User: How does this nanobody sit on its target, DNA binding protein VP5 from Gokushovirinae environmental samples?

Target: MAKFVICSVMDNAVAAFMQPFFAKSVGEARRSFRDAVGDPKMEFNKHPEDYHLYQFGTWDDIGRFDLLAEPEKLASATDYSDVT

Starting nanobody: EVQLQASGGGLVQPGGSLRLSCAASGITFSYYLVSWYRQAPGKQREVVATIDWRGVALYQDSVEGRFTISRDMAKNTVYLQMNSLKPEDTAVYFCNALLLGRRIKEYWGQGTQVTVSS

Modelled complex:
């Protein structure tokens, strides 16, 4: 069974992915990203058009490291920005 | 130029301990997923442990509780502490660094031999 997802955030302003991290699920990764976008101190909040959350693969409970052929976008920071 | 230097292997008795080191030059480990792999004679190379930039570590079931992957960002080095070693842990151990992107870049260190024998 997949136990962790492997994620990173794309920073379009520099055309590079930030430091990779593990999350227990896609839902946890999205929630953590949404919380960061909601934090006024974070760059994700200040420039949401530049930040996009991606999944790169999974780690299962027998230690298999299974990378996707292409990274999958899970969310954009603008998905959580206030419109007003 | 990127180089990964693995060291710390050796011969130990069952139940013994070893600490492997993987020192990097030409990259900063915090931007990489860093893993230890091993390959026993006649077997396929397998991932043993992986660590992210925050220090969150994942382990193959057969080593969880006995092995600890860790890192020292000041030394740009990743470690594998191997405790309670068993003969089935005998293998060449390799460190690996992945840079995530649209095309993943992968770097390997040279192996270090671990032999667990009575």
């Amino acid at each position: 069974m997949a136990k962790f997802v492997i994620c990173s955030v794309m920073d379009n302003a520099v055309a590079a992915f930030m430091q990779p991290f593990f999350a227990k699920s896609v839902g946890e990764a999205r929630r953590s990203f949404r919380d960061a976008v909601g934090d006024p101190k974070m760059e994700f909040n200040k420039h949401p058009e530049d930040y996009h959350l991606y999944q790169f693969g999974t780690w299962d409970d027998i230690g298999r490291f299974d990378l996707l052929a292409e990274p999958e976008k899970l969310a954009s920071a603008t998905d959580y920005s206030d419109v007003t | 130029e990127v180089q990964l230097q693995a060291s710390g292997g050796g011969l130990v008795q069952p139940g013994g301990s070893l600490r492997l080191s993987c020192a990097a030059s030409g990259i900063t480990f915090s931007y990489y997923l860093v893993s230890w792999y091993r390959q026993a004679p006649g077997k396929q190379r397998e991932v043993v442990a992986t660590i992210d930039w925050r220090g969150v570590a994942l382990y193959q079931d057969s080593v969880e509780g006995r092995f600890t992957i860790s890192r020292d960002m000041a030394k740009n080095t990743v470690y594998l502490q191997m405790n309670s070693l068993k003969p089935e842990d005998t293998a060449v151990y390799f460190c690996n660094a992945l840079l995530l992107g649209r095309r993943i870049k992968e770097y390997w260190g040279q192996g270090t031999q671990v032999t667990v024998s009575s």

Advisor: Binder L33, V47, T50, V56 and L58 cover an aromatic patch of target F4, F22, W59 and F65. Binder D52, W53 and R54 hydrogen-bond to the target backbone at P20 or F22, while CDR3's L100 rests against target P20 and F56. Numbering is sequential along each chain. All structures and outcomes here are predictions, and real binding may differ.

User: What do the binder mutations L58P and G101S do?

Advisor: Predicted affinity rises, and this candidate becomes the current lead. In CDR2, proline keeps leucine's contacts with target F4, F22 and W59, while binder position 101 stays peripheral. Binder E64 gains a salt bridge to target K3 and binder L98 reaches target L67, though binder R54 loses its hydrogen bond. Proline may stiffen the segment, but neither mutation is tested alone.

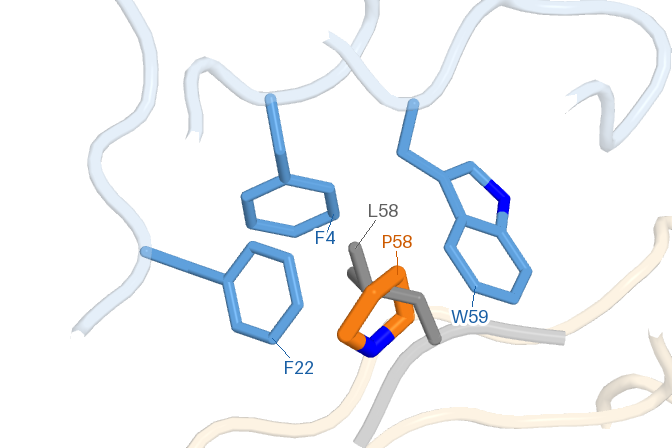
L58P beside target F4, F22 and W59, with the old side chain gray, the new one orange and target residues blue. Here and below, any dashes link polar atoms that lie close in one sampled model; the discussion ignores those that don't recur across predictions.

User: And L100V with I104Y?

Advisor: The candidate ranks far lower, with no reliable placement on the target. In the current lead, both CDR3 residues touch target F56. The shorter valine may not reach it, though either mutation could be responsible.

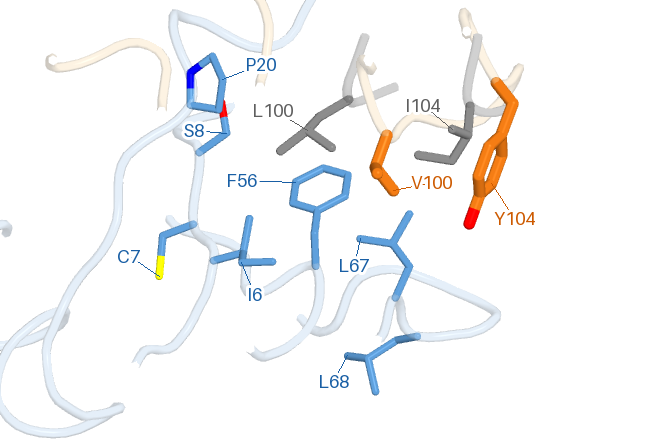
L100V and I104Y overlaid on the earlier pose, near target P20, F56 and L67.

User: What about L100Q and R102N?

Advisor: Predicted affinity falls sharply, and the pose is uncertain. Binder R102 only grazes target F17, so the likelier cost is putting a polar amide where leucine meets the nonpolar target P20 and F56.

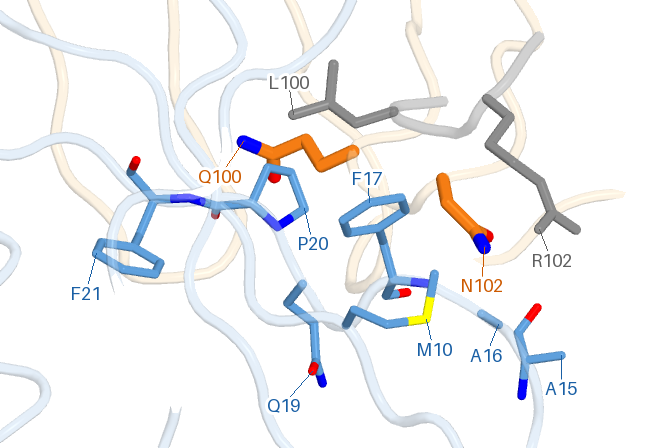
L100Q and R102N overlaid on the earlier pose, near target F17 and P20.

User: How do Y31L, Y59S, L98P and L100F fare?

Advisor: They are far inferior by the score, leaving no dependable pose. Binder Y59 is marginal, but the others alter contacts with target Q19, P20, F56, F65 and L67. Proline might also distort CDR3.

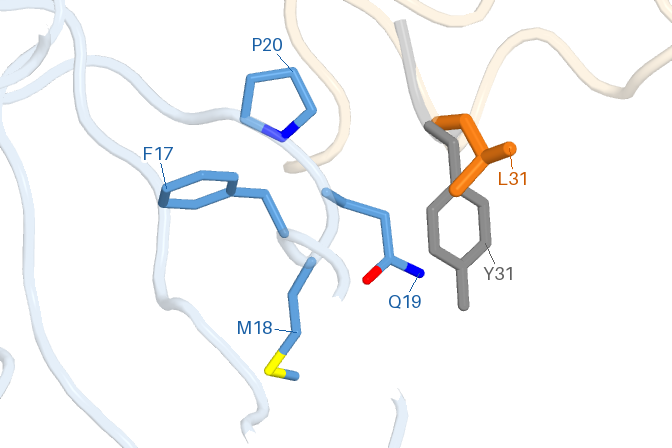
Y31L overlaid on the earlier pose, near target Q19 and P20.

User: What of T50V, W53T, P58I and I104N?

Advisor: They are predicted to destabilize the complex greatly. The original residues touch target F4, Q19, F22, F56 and W59, so much of the interface changes at once. Without a credible new pose, the cause stays open.

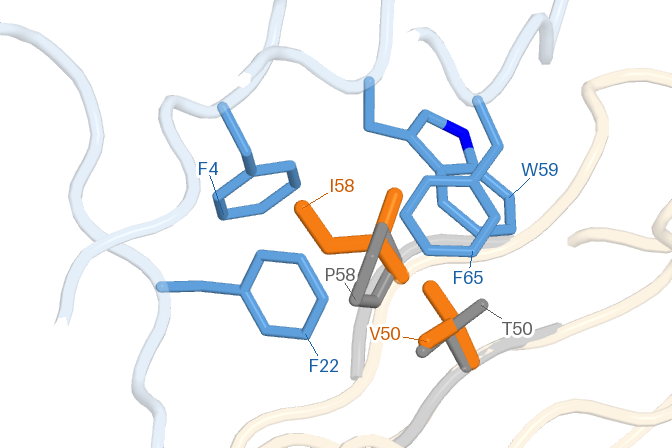
P58I and T50V overlaid on the earlier pose, near target F4, F22 and W59.

User: And W53Y, R103K, I104Y and E106Q?

Advisor: This candidate ranks higher, and all four mutations enter the current lead. Binder Y104 keeps isoleucine's contact with target F56, adds target L67, and hydrogen-bonds to the target backbone at F56 and L68. Tyrosine plausibly suits this spot by pairing a ring for packing with a hydroxyl for exposed backbone. Binder Y53 touches target P20 as well as Q19, whereas binder positions 103 and 106 make no lasting contact. Credit cannot be divided, but suspicion for the earlier L100V and I104Y result shifts toward valine.

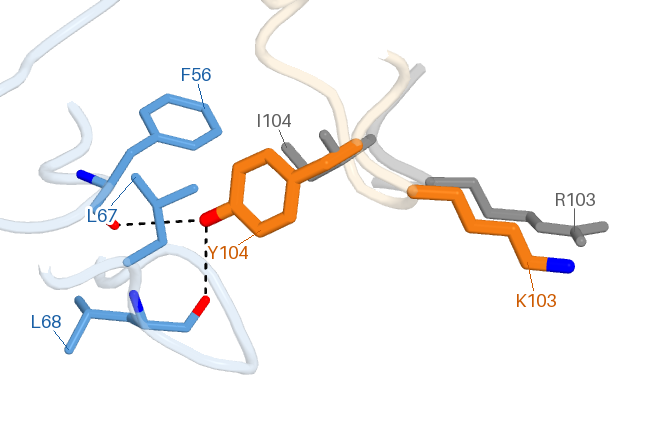
I104Y and R103K with target F56, L67 and L68.

User: What happens with Y53E and L100T?

Advisor: Predicted affinity falls steeply, and no clear pose emerges. Binder Y53 lies against target Q19 and P20, and binder L100 now against target I6, P20 and F56. Charged or smaller polar replacements probably cover this largely nonpolar surface poorly.

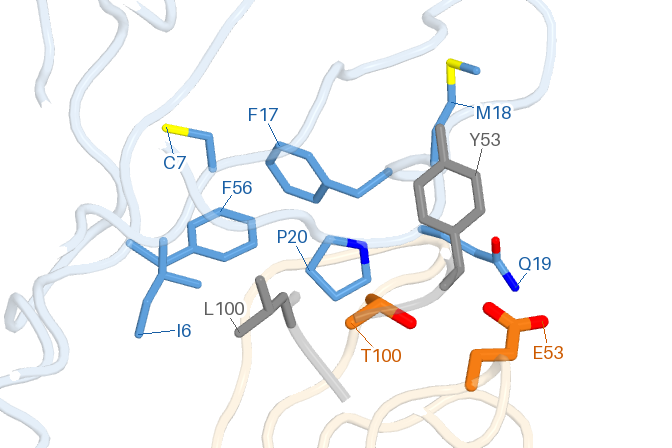
L100T and Y53E with target I6, Q19, P20 and F56.

User: How about L33R and R54Y?

Advisor: The pair ranks far lower and cannot be placed reliably. In CDR1, L33 sits among target P20, F22 and F65, where burying a charge is probably costly. Binder R54's contact with target F21 may also matter.

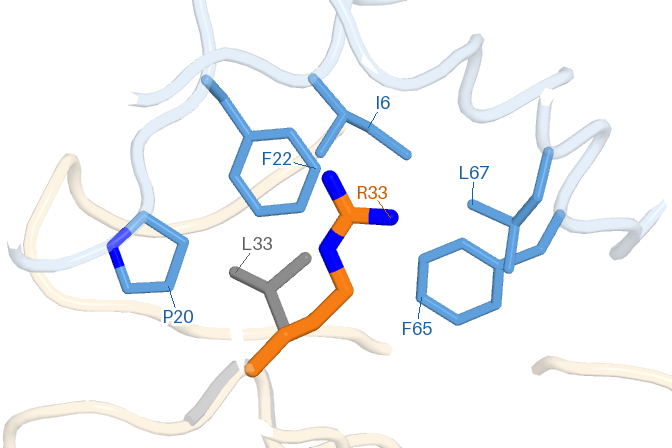
L33R overlaid on the earlier pose, near target P20, F22 and F65.

User: And R54I with L98F?

Advisor: By the score, this is far inferior, with an unresolved pose. Binder R54 leans on target F21 and binder L98 on target L67. Both replacements are hydrophobic like those partners, so shape may be the difficulty.

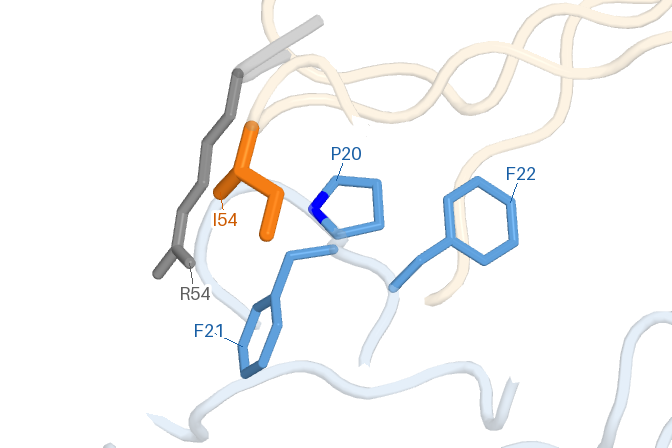
R54I overlaid on the earlier pose, near target P20, F21 and F22.

User: What do L33F and Y53D do?

Advisor: Predicted affinity falls. Binder F33 trades target F65 for I6, while binder D53 hydrogen-bonds to target Q19 but gives up target P20. Binder D52 also loses target F21 and its hydrogen bond to target F22, suggesting that the bulkier ring or the added charge displaces CDR2.

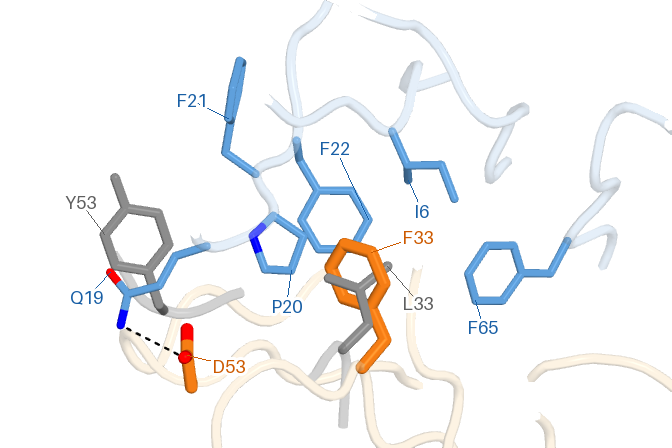
L33F and Y53D with target I6, Q19, P20, F22 and F65.

User: What about L33W and T50S?

Advisor: Strong destabilization is predicted, with no trustworthy pose. Tryptophan may crowd leucine's space between target P20, F22 and F65. Binder T50 touches target F22, W59 and F65 and hydrogen-bonds to that tryptophan; serine keeps the hydroxyl but lacks the methyl for packing.

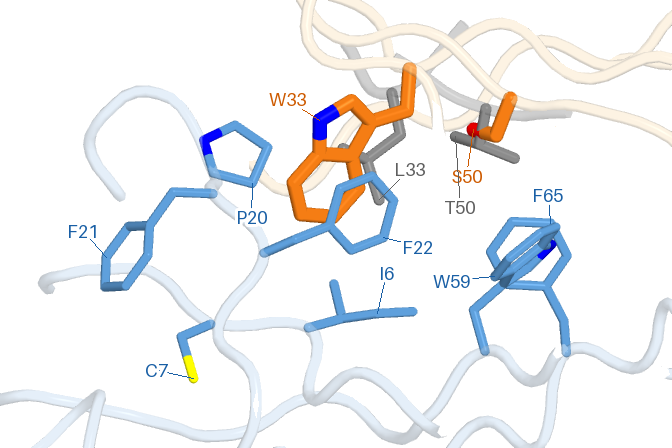
L33W and T50S with target P20, F22, W59 and F65.

User: And Y31L with P58L?

Advisor: The candidate ranks far lower, although both positions keep their partners. Elsewhere, binder V56 loses target F4, binder L100 loses target I6, and binder Y59 loses its backbone hydrogen bond to target K3. Proline may help seat the nanobody, but the local contacts do not explain the drop.

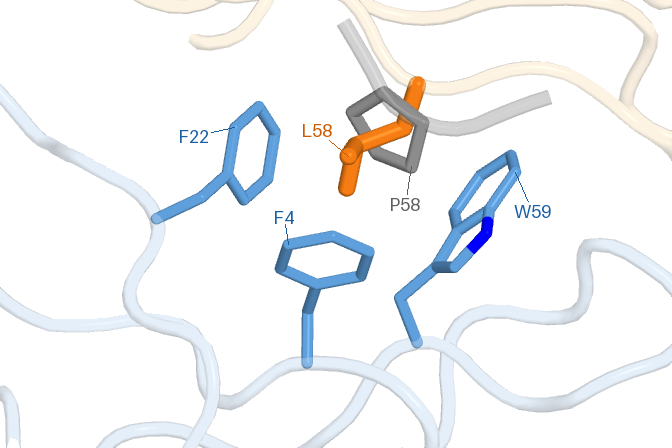
P58L with target F4, F22 and W59.

User: How do S35R and Y104M fare?

Advisor: Predicted affinity falls a long way, and the placement is unclear. Methionine cannot reproduce tyrosine's hydrogen bonds to target F56 and L68, and arginine adds bulk and charge where serine just brushes target F65.

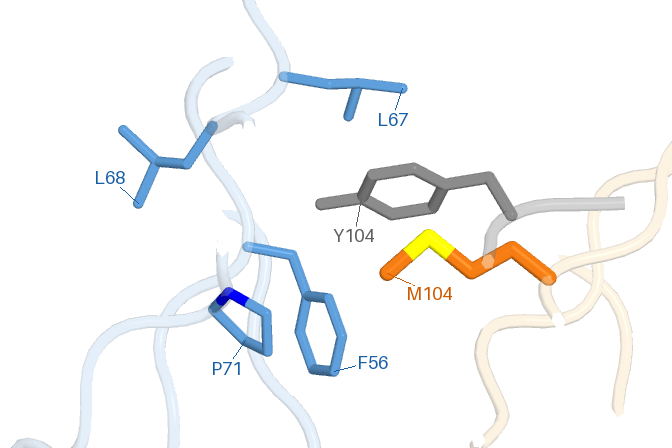
Y104M overlaid on the earlier pose, near target F56, L67 and L68.

User: What of S30N, Y31L, V56I and Y104R?

Advisor: Together they are far inferior by the score. Binder R104 retains target L67 and L68 but loses F56. Binder I56 loses target F22, and binder L31 scarcely reaches target Q19. A new backbone hydrogen bond from binder N30 to target Q19 apparently cannot offset the thinner packing.

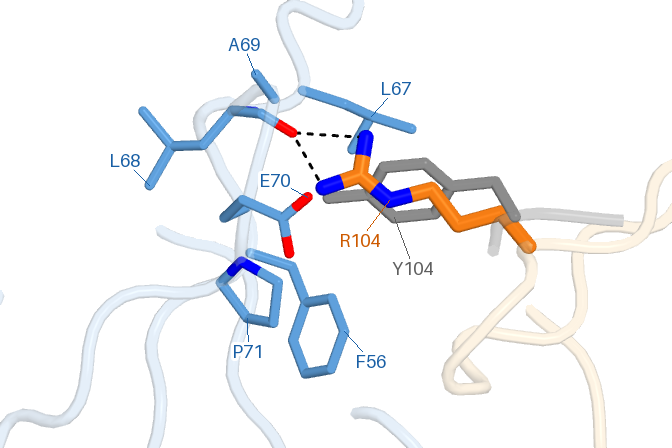
Y104R with target F56, L67 and L68.

User: What do L100Q and R102N do on the current lead?

Advisor: Again they rank far lower, without a settled pose. Binder R102 remains peripheral, so losing leucine's nonpolar fit against target I6, P20 and F56 is still the likelier reason.

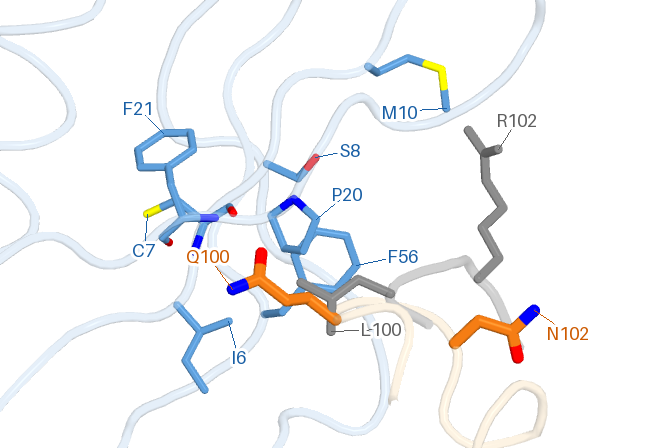
L100Q and R102N overlaid on the earlier pose, near target I6, M10, P20 and F56.

User: And L33M, D52G, Y59D and S101G?

Advisor: These are predicted to destabilize the complex severely, and no pose is convincing. D52G removes a side chain that hydrogen-bonds to the backbone of target F22, while L33M alters the packing beside it. Two new glycines could also loosen the loops, but the effects cannot be separated.

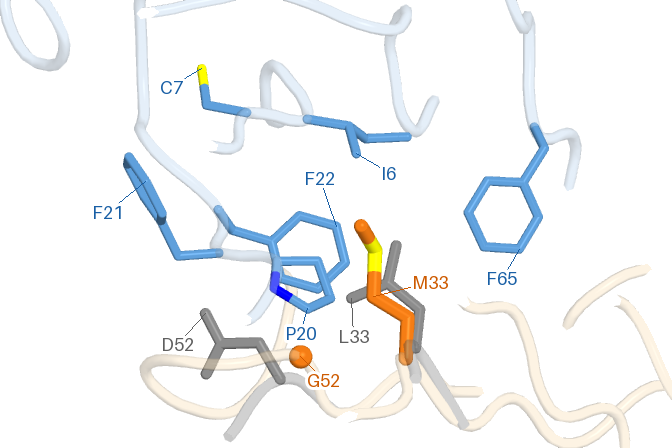
L33M and D52G overlaid on the earlier pose, near target P20, F21, F22 and F65.

User: Which design is best overall?

Advisor: The one carrying W53Y, L58P, G101S, R103K, I104Y and E106Q. It ranks far higher than the start, with moderate confidence in its predicted interface.

Final nanobody: EVQLQASGGGLVQPGGSLRLSCAASGITFSYYLVSWYRQAPGKQREVVATIDYRGVAPYQDSVEGRFTISRDMAKNTVYLQMNSLKPEDTAVYFCNALLLSRKYKQYWGQGTQVTVSS

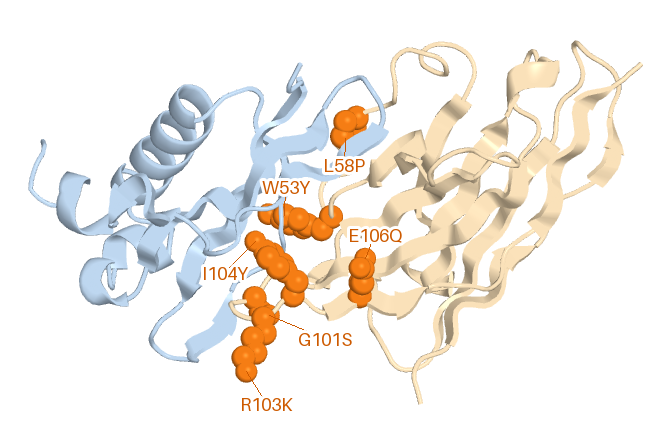
The final complex, with the target pale blue, the binder pale orange and side chains that differ from the start as orange spheres.

User: What does this target want from a binder?

Advisor: The predictions favor closely fitted nonpolar packing edged with hydrogen bonds. That means binder leucines at 33 and 100 around target P20, and another at 98 against target L67. Compact binder T50, V56 and P58 cover target F4, F22 and W59. Binder tyrosines suit position 53, beside target Q19 and P20, and position 104, reaching the target backbone at F56 and L68. For polar support, binder D52 bonds to the backbone of target F22, and the framework's D61 and E64 pair with target K3.

Because mutations always come in groups, each preference is an inference. Still, the predictions argue against charge or large rings at binder position 33, acids at 53, and replacing binder P58, L100 or Y104.